User: The target is the ribonuclease VapC from Acidobacteriota.

Target sequence: MTSILIDSDILIEVSRGRDAGLVTKWDSLARSQAVLVCSPVTVAELWHGARPQEHKILEDLFAVIQCVPIDLEIGRRAGDYLRVFAKSHSVELGDALIAATASLHGLELWTRNRRHYPMKGLAFF

Starting nanobody, numbered sequentially along the chain: QVQLQESGGGLVEAGGSLRLSCLGSGLTSSFRVVGWFRQAPGKEREFVASISVREGSTNYADSVKGRFTISRDNAKNTVYLQMSSLKPEDTAVYYCAGYPGVLPSVWGQGTQVTVSS

Computed backbone of the complex, before any changes:
């Protein structure tokens, strides 16, 4: 059973339907035994950028995704990541929180922006 | 309300070609993506190709890359699957599916493609 933490860039492109490959890959995963999860960071980013006509699509999207809450341990690990990588790799708070969530929960991170995730030991989907 | 109808299937010899059509009244206005899938007897339905109706972006399963081409004619509300260099393992019922959002809402009834060796 595969557990996939989905980054904002993936969900933005899926929700907008401009990349046929991502849309059909999403459908395949949603029908599979894979566990699809996201961070509250990602939820906030999607809703902040959403146009009114996209609200129904986002509701449908998040209906099949489990949200992993951010707790103290995730926050602490994200802080450690920022201490090491913020300047050298332009890692922002959101990226650090997503990476910490993936690391602490043993999740495979699905993203198009691997350059934002220089941390060792991350598994990518 | 929108219904999809596949056509163009049939019997063809290995190495041959077929063109499938997926037609739906309102296809271009109702869907963002149209996908082709196939199901051989005793197997799960598998992805073949997809196209974004407005942008024209395409994606293909590895097993068909270089042999199949998906295209659209928005004026005719039709998506095509051009199949070339057909192999016996391409034998299946081919379905098109319409994606108004992130999941398919409409499937066609399917068209049989049989490739003889």
């Amino acid at each position: 059973m595969t557990s996939i933490l989905i980054d904002s860039d993936i969900l933005i492109e899926v929700s907008r339907g401009r990349d046929a490959g991502l849309v059909t890959k999403w459908d395949s995963l949603a029908r599979s035994q894979a566990v699809l999860v996201c961070s509250p960071v990602t939820v906030a980013e999607l809703w902040h950028g959403a146009r009114p006509q996209e609200h129904k699509i986002l509701e449908d999207l998040f209906a099949v995704i489990q949200c992993v809450p951010i707790d103290l341990e995730i926050g602490r690990r994200a802080g450690d990541y920022l201490r090491v990588f913020a300047k050298s790799h332009s890692v922002e708070l959101g990226d650090a929180l997503i990476a910490a969530t993936a690391s602490l929960h043993g999740l495979e991170l699905w993203t198009r922006n691997r350059r934002h995730y220089p941390m060792k030991g991350l598994a990518f989907f | 309300q929108v219904q999809l109808q596949e056509s163009g299937g049939g019997l063809v010899e290995a190495g041959g070609s077929l063109r499938l059509s997926c037609l739906g009244s309102g296809l271009t206005s109702s869907f963002r993506v149209v996908g082709w899938f196939r199901q051989a007897p005793g197997k799960e339905r598998e992805f073949v190709a997809s196209i974004s109706v407005r942008e024209g972006s395409t994606n293909y399963a590895d097993s068909v890359k270089g042999r199949f081409t998906i295209s659209r004619d928005n004026a005719k509300n039709t998506v095509y699957l051009q199949m070339s260099s057909l192999k016996p393992e391409d034998t299946a019922v081919y379905y098109c599916a319409g994606y108004p959002g992130v999941l398919p809402s409409v499937w066609g009834q399917g068209t049989q493609v049989t490739v003889s060796s």

Expert: All structures and binding effects discussed here are predicted by computation, not measured.

User: What does E55G do to the starting design, our reference? The nanobody's Glu55, in CDR2, lies against the target's Arg18.

Expert: The design is far less likely to bind, by the model, and has no reliable placement on the target. Glycine removes both the side chain that meets Arg18 and the negative charge that complements it. It also loosens the backbone, so several effects may contribute.

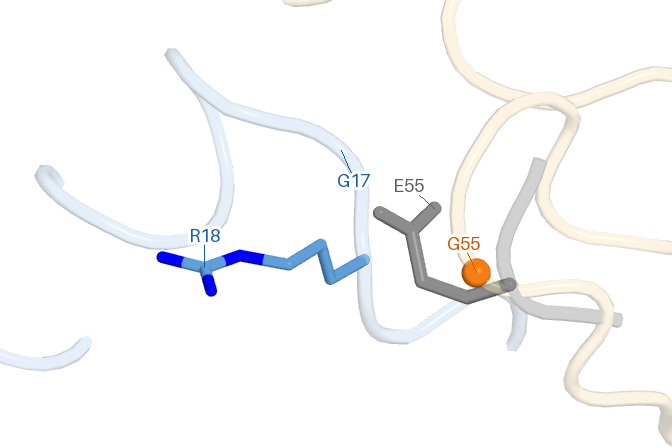
E55G near the target's Gly17 and Arg18, with the old side chain in gray, the new one in orange and target residues in blue. In every panel, a dashed line is a polar contact in that particular model; some don't hold up in repeat predictions, and the text doesn't count them.

User: And E55D, which puts a shorter acid in place of the glutamate touching Arg18?

Expert: Binding is predicted to be much weaker than for the reference, and the model cannot settle on a complex. Aspartate keeps the charge but is one methylene shorter. Together with the glycine result, this suggests that the position needs glutamate's reach as well.

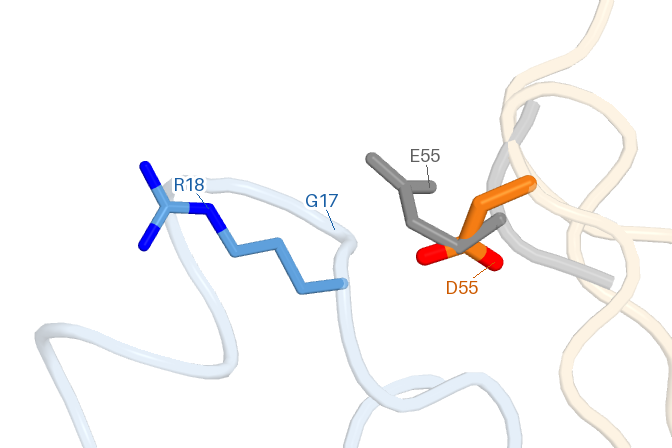
E55D beside the target's Gly17 and Arg18.

User: In CDR3, Leu103 rests against the target's Asp27. What happens with L103W?

Expert: This design is predicted to bind more tightly, and it becomes the reference. Trp103 still touches Asp27 and also reaches the target's Trp26, Ala30 and Val64. The broad indole ring probably covers a largely nonpolar helical surface that leucine leaves exposed.

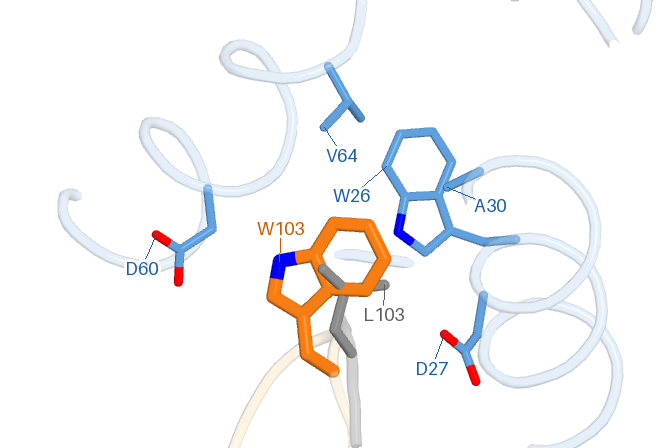
L103W with the target's Trp26, Asp27, Ala30, Asp60 and Val64.

User: Gly101, in the same loop, has no consistent contact with the target. How does G101M fare?

Expert: By the model, it is much less likely to bind than the reference, and no dependable binding mode emerges. There is no lost contact to explain this. Glycine may allow a bend that CDR3 needs, or there may be no room for a side chain.

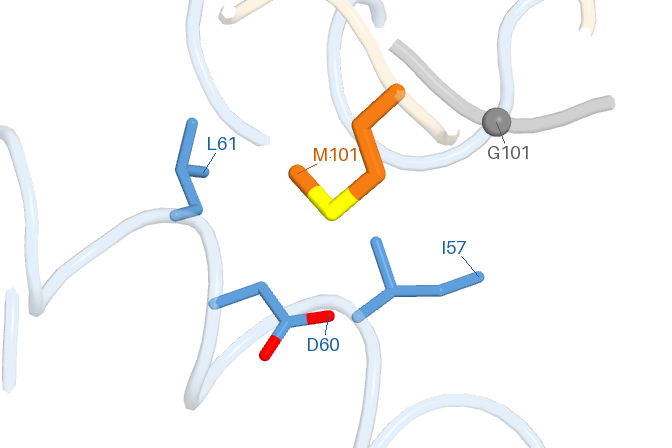
G101M with the target's Ile57, Asp60 and Leu61.

User: What about Y99W? Tyr99 of CDR3 touches the target's Val23 and Asp27, and hydrogen-bonds to Asp27.

Expert: The prediction is for far weaker binding, with the nanobody's position left uncertain. Tryptophan is bulkier and carries its hydrogen-bond donor in a different place, so it probably cannot reproduce the way tyrosine meets Asp27.

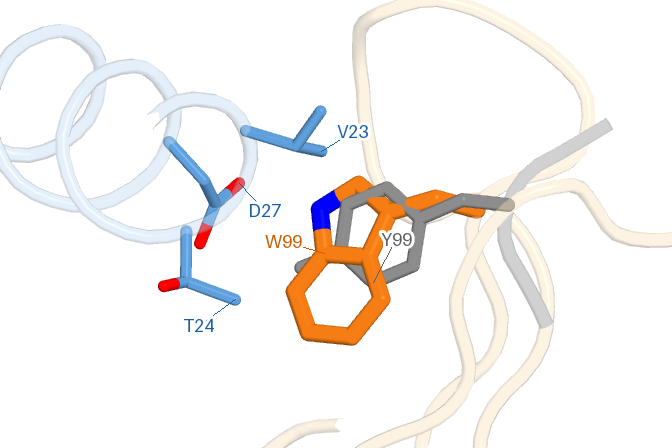
Y99W beside the target's Val23, Thr24 and Asp27.

User: In the current reference, Ser52 of CDR2 only grazes the target's Gly17, Arg18 and Ala20. What does S52Y do?

Expert: It makes the design much less likely to bind, by the model, which finds no convincing docked arrangement. Serine sits close to the backbone of this target loop, and a large ring probably has nowhere to go. Light contact need not mean spare room.

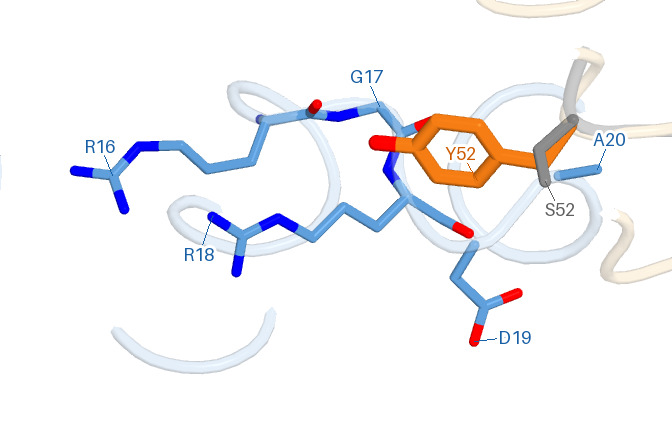
S52Y, laid onto the reference's pose, with the target's Arg16, Gly17, Arg18, Asp19 and Ala20.

User: How about G101W, placing an aromatic ring at the CDR3 glycine that makes no lasting target contact?

Expert: Much weaker binding is predicted, without a trustworthy structure for the complex. Flexible methionine and rigid tryptophan both fare poorly here, which suggests that the loop depends on glycine's small size or backbone freedom.

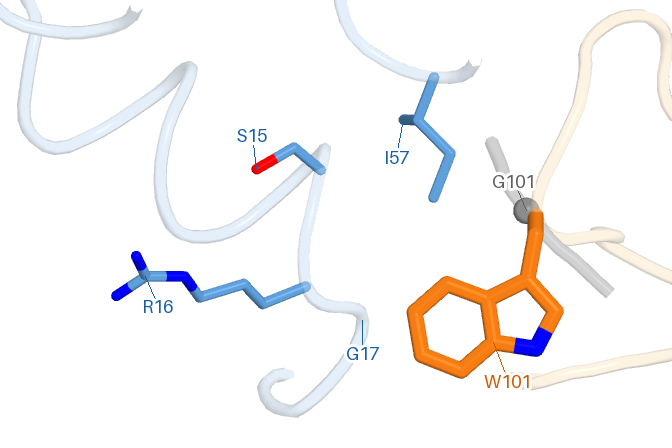
G101W with the target's Ser15, Arg16, Gly17 and Ile57.

User: Pro104 in CDR3 sits against the target's Asp27. What is the effect of P104N?

Expert: The model rates this design far less likely to bind than the reference and cannot place it with any certainty. Asparagine could in principle hydrogen-bond to an aspartate, but it lacks the ring that restrains proline's backbone. That restraint may help hold the neighboring CDR3 residues against the target helix.

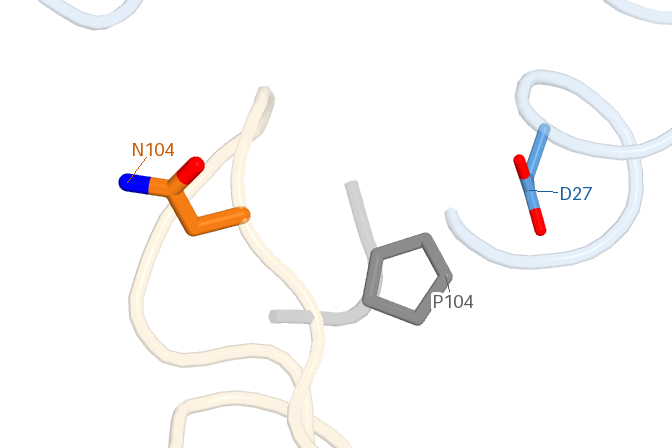
P104N, laid onto the reference's pose, beside the target's Asp27.

User: Asn59, at the end of CDR2, contacts the target's Gly21. What comes of N59S?

Expert: Tighter binding is predicted, so the reference now carries both L103W and N59S. Ser59 only brushes Gly21, and the nanobody's Ser57 loses its hydrogen bond to the backbone of the target's Arg18. These contacts do not explain the gain. A smaller side chain may simply fit more comfortably at the start of the target helix.

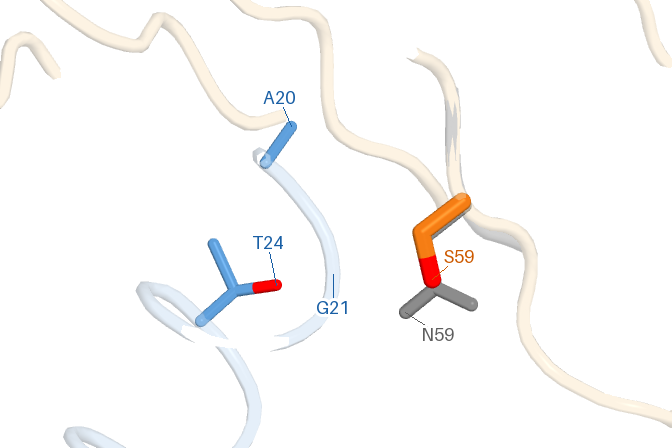
N59S near the target's Ala20, Gly21 and Thr24.

User: What does Y99F do? The nanobody's Tyr99 now lies along the target's Val23, Thr24 and Asp27, with its hydrogen bond to Asp27.

Expert: This design is predicted to bind far more weakly, and its orientation on the target is unresolved. Phenylalanine keeps the ring and removes only the hydroxyl. With the tryptophan result, that points to a precisely placed hydrogen bond to Asp27 as an important part of the interface.

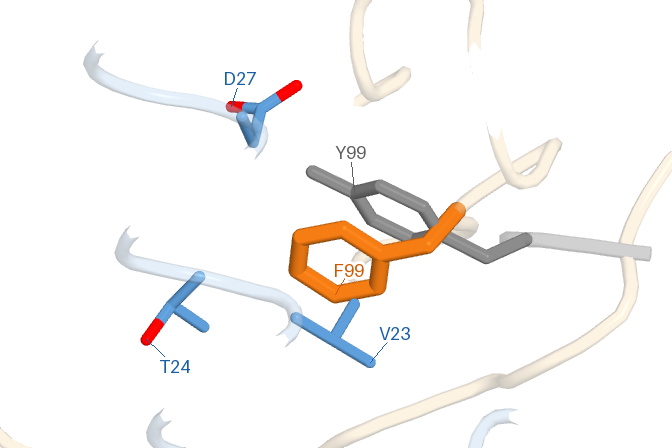
Y99F with the target's Val23, Thr24 and Asp27.

User: In this reference, Ser52 hydrogen-bonds to the backbone of the target's Arg18. How does S52T compare?

Expert: It is much less likely to bind, by the model. Thr52 touches the target's Arg18, Asp19 and Ala20, but the hydrogen bond is gone, as is the one from the nanobody's Ser57 to the Ala20 backbone. Elsewhere, the nanobody's Pro104 gains contact with the target's Arg31. The added methyl group probably nudges CDR2 out of position, at a cost the new contacts do not repay.

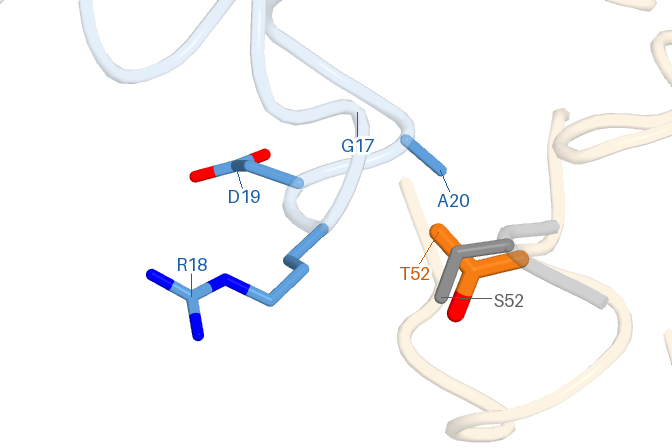
S52T with the target's Gly17, Arg18, Asp19 and Ala20.

User: The nanobody's Trp103 covers the target's Trp26, Asp27, Ala30 and Val64. What happens with W103Y?

Expert: The design is predicted to bind more tightly than the reference and takes its place, keeping N59S. Tyr103 retains the contacts with Trp26, Asp27 and Ala30, trades Val64 for Asp60, and forms a hydrogen bond to Trp26. The neighboring Val102 also gains contact with the target's Trp26. The smaller ring may seat the loop better, though this comparison cannot separate shape from hydrogen bonding.

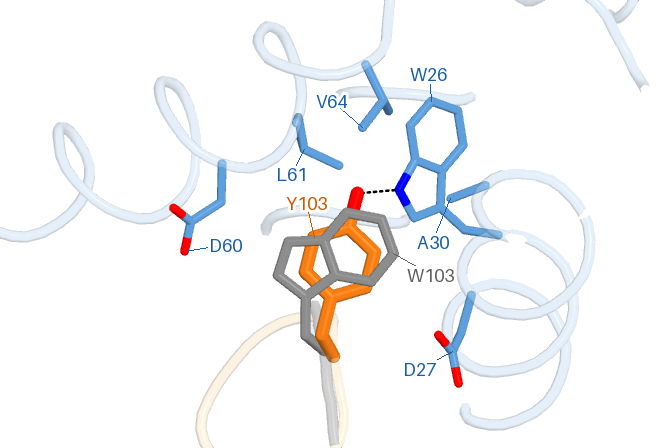
W103Y among the target's Trp26, Asp27, Ala30, Asp60, Leu61 and Val64.

User: What about S52K, replacing the serine that bonds to the target's Arg18 backbone with a long, charged side chain?

Expert: Predicted binding is far weaker, and no well-defined complex is found. Lysine removes the short hydroxyl-bearing side chain and probably crowds the site. Its positive charge near Arg18 could add to the problem, although the neutral replacements also fare badly.

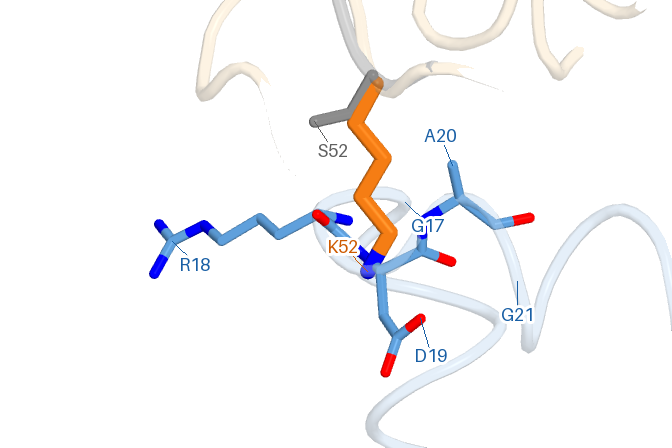
S52K, laid onto the reference's pose, with the target's Gly17, Arg18, Asp19, Ala20 and Gly21.

User: And S52I, a nonpolar replacement for that same hydrogen-bonding serine?

Expert: By the model, the design is far less likely to bind, with no credible fit to the target. Isoleucine branches near the backbone, like threonine, and has no hydroxyl to offer Arg18's backbone. Tyrosine, threonine, lysine and isoleucine differ in chemistry but are all larger than serine, so limited space is the simplest shared explanation.

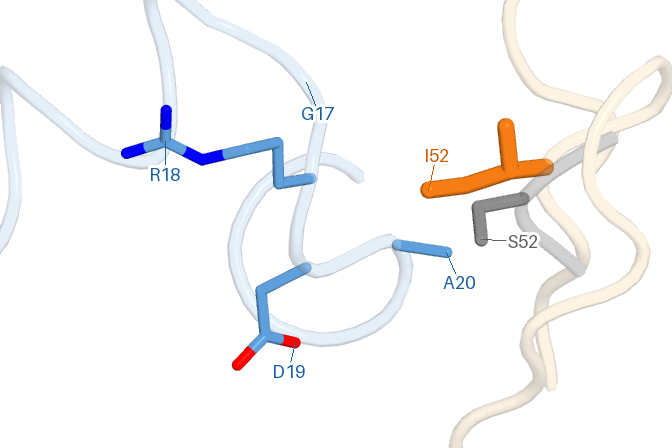
S52I beside the target's Gly17, Arg18, Asp19 and Ala20.

User: The nanobody's Tyr103 hydrogen-bonds to the target's Trp26 and touches Trp26, Asp27, Ala30 and Asp60. What does Y103F do?

Expert: Predicted binding is about the same, so the reference keeps tyrosine. Phe103 loses the hydrogen bond but touches the same residues, along with the target's Val64. This suggests that the advantage over tryptophan comes mainly from the fit of a six-membered ring. The hydroxyl appears dispensable here, unlike the one on Tyr99.

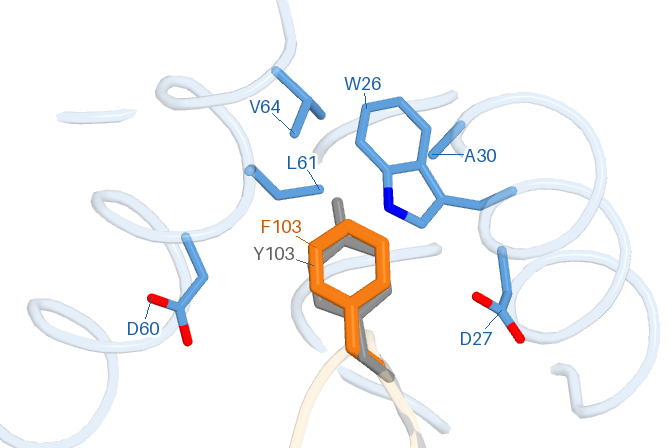
Y103F with the target's Trp26, Asp27, Ala30, Asp60, Leu61 and Val64.

User: Which design is best overall?

Expert: It is N59S/L103Y relative to the starting nanobody. It is predicted to bind much more tightly than the start, and the model is confident in its interface.

Final sequence: QVQLQESGGGLVEAGGSLRLSCLGSGLTSSFRVVGWFRQAPGKEREFVASISVREGSTSYADSVKGRFTISRDNAKNTVYLQMSSLKPEDTAVYYCAGYPGVYPSVWGQGTQVTVSS

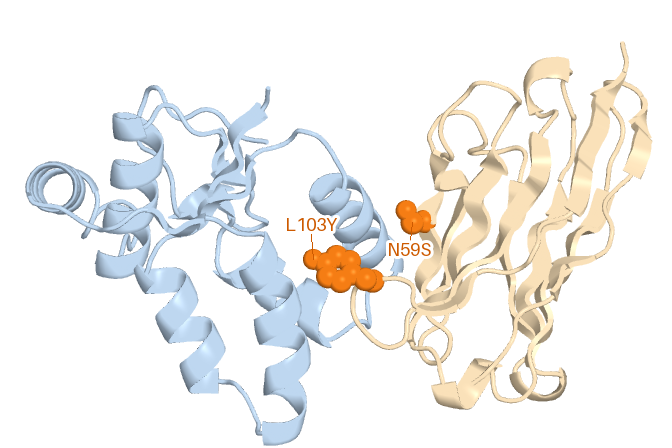
The whole final complex, with the target in pale blue, the nanobody in pale orange and the side chains that differ from the start as orange spheres.

User: What does this target want from a binder?

Expert: Along the target's helices, the predictions favor aromatic rings of the right size. Position 103 does best with tyrosine or phenylalanine over Trp26, Asp27 and Ala30. Position 99 favors tyrosine, with its hydrogen bond to Asp27, while Gly101 and Pro104 probably maintain the shape of CDR3.

Around the target's Arg18 loop, they favor a small serine at 52 to bond to the backbone, and glutamate at 55, which forms a salt bridge with Arg18 in the final model. Nearby, serine is preferred to asparagine at 59.

Other nanobody residues contribute contacts but are untested by mutation. Arg32 bonds to the backbone of the target's Ser15 and Arg16, Ser50 and Ser57 to that of Ala20, and Ser50 also to Thr24. Val33 meets Ala20 and Val23, Phe47 meets Thr24, and Val102 lies against Val14, Trp26 and Leu61.

The predictions argue against adding bulk at 52 or 101, shortening Glu55, exchanging Tyr99 for another aromatic residue, or replacing Pro104 with asparagine.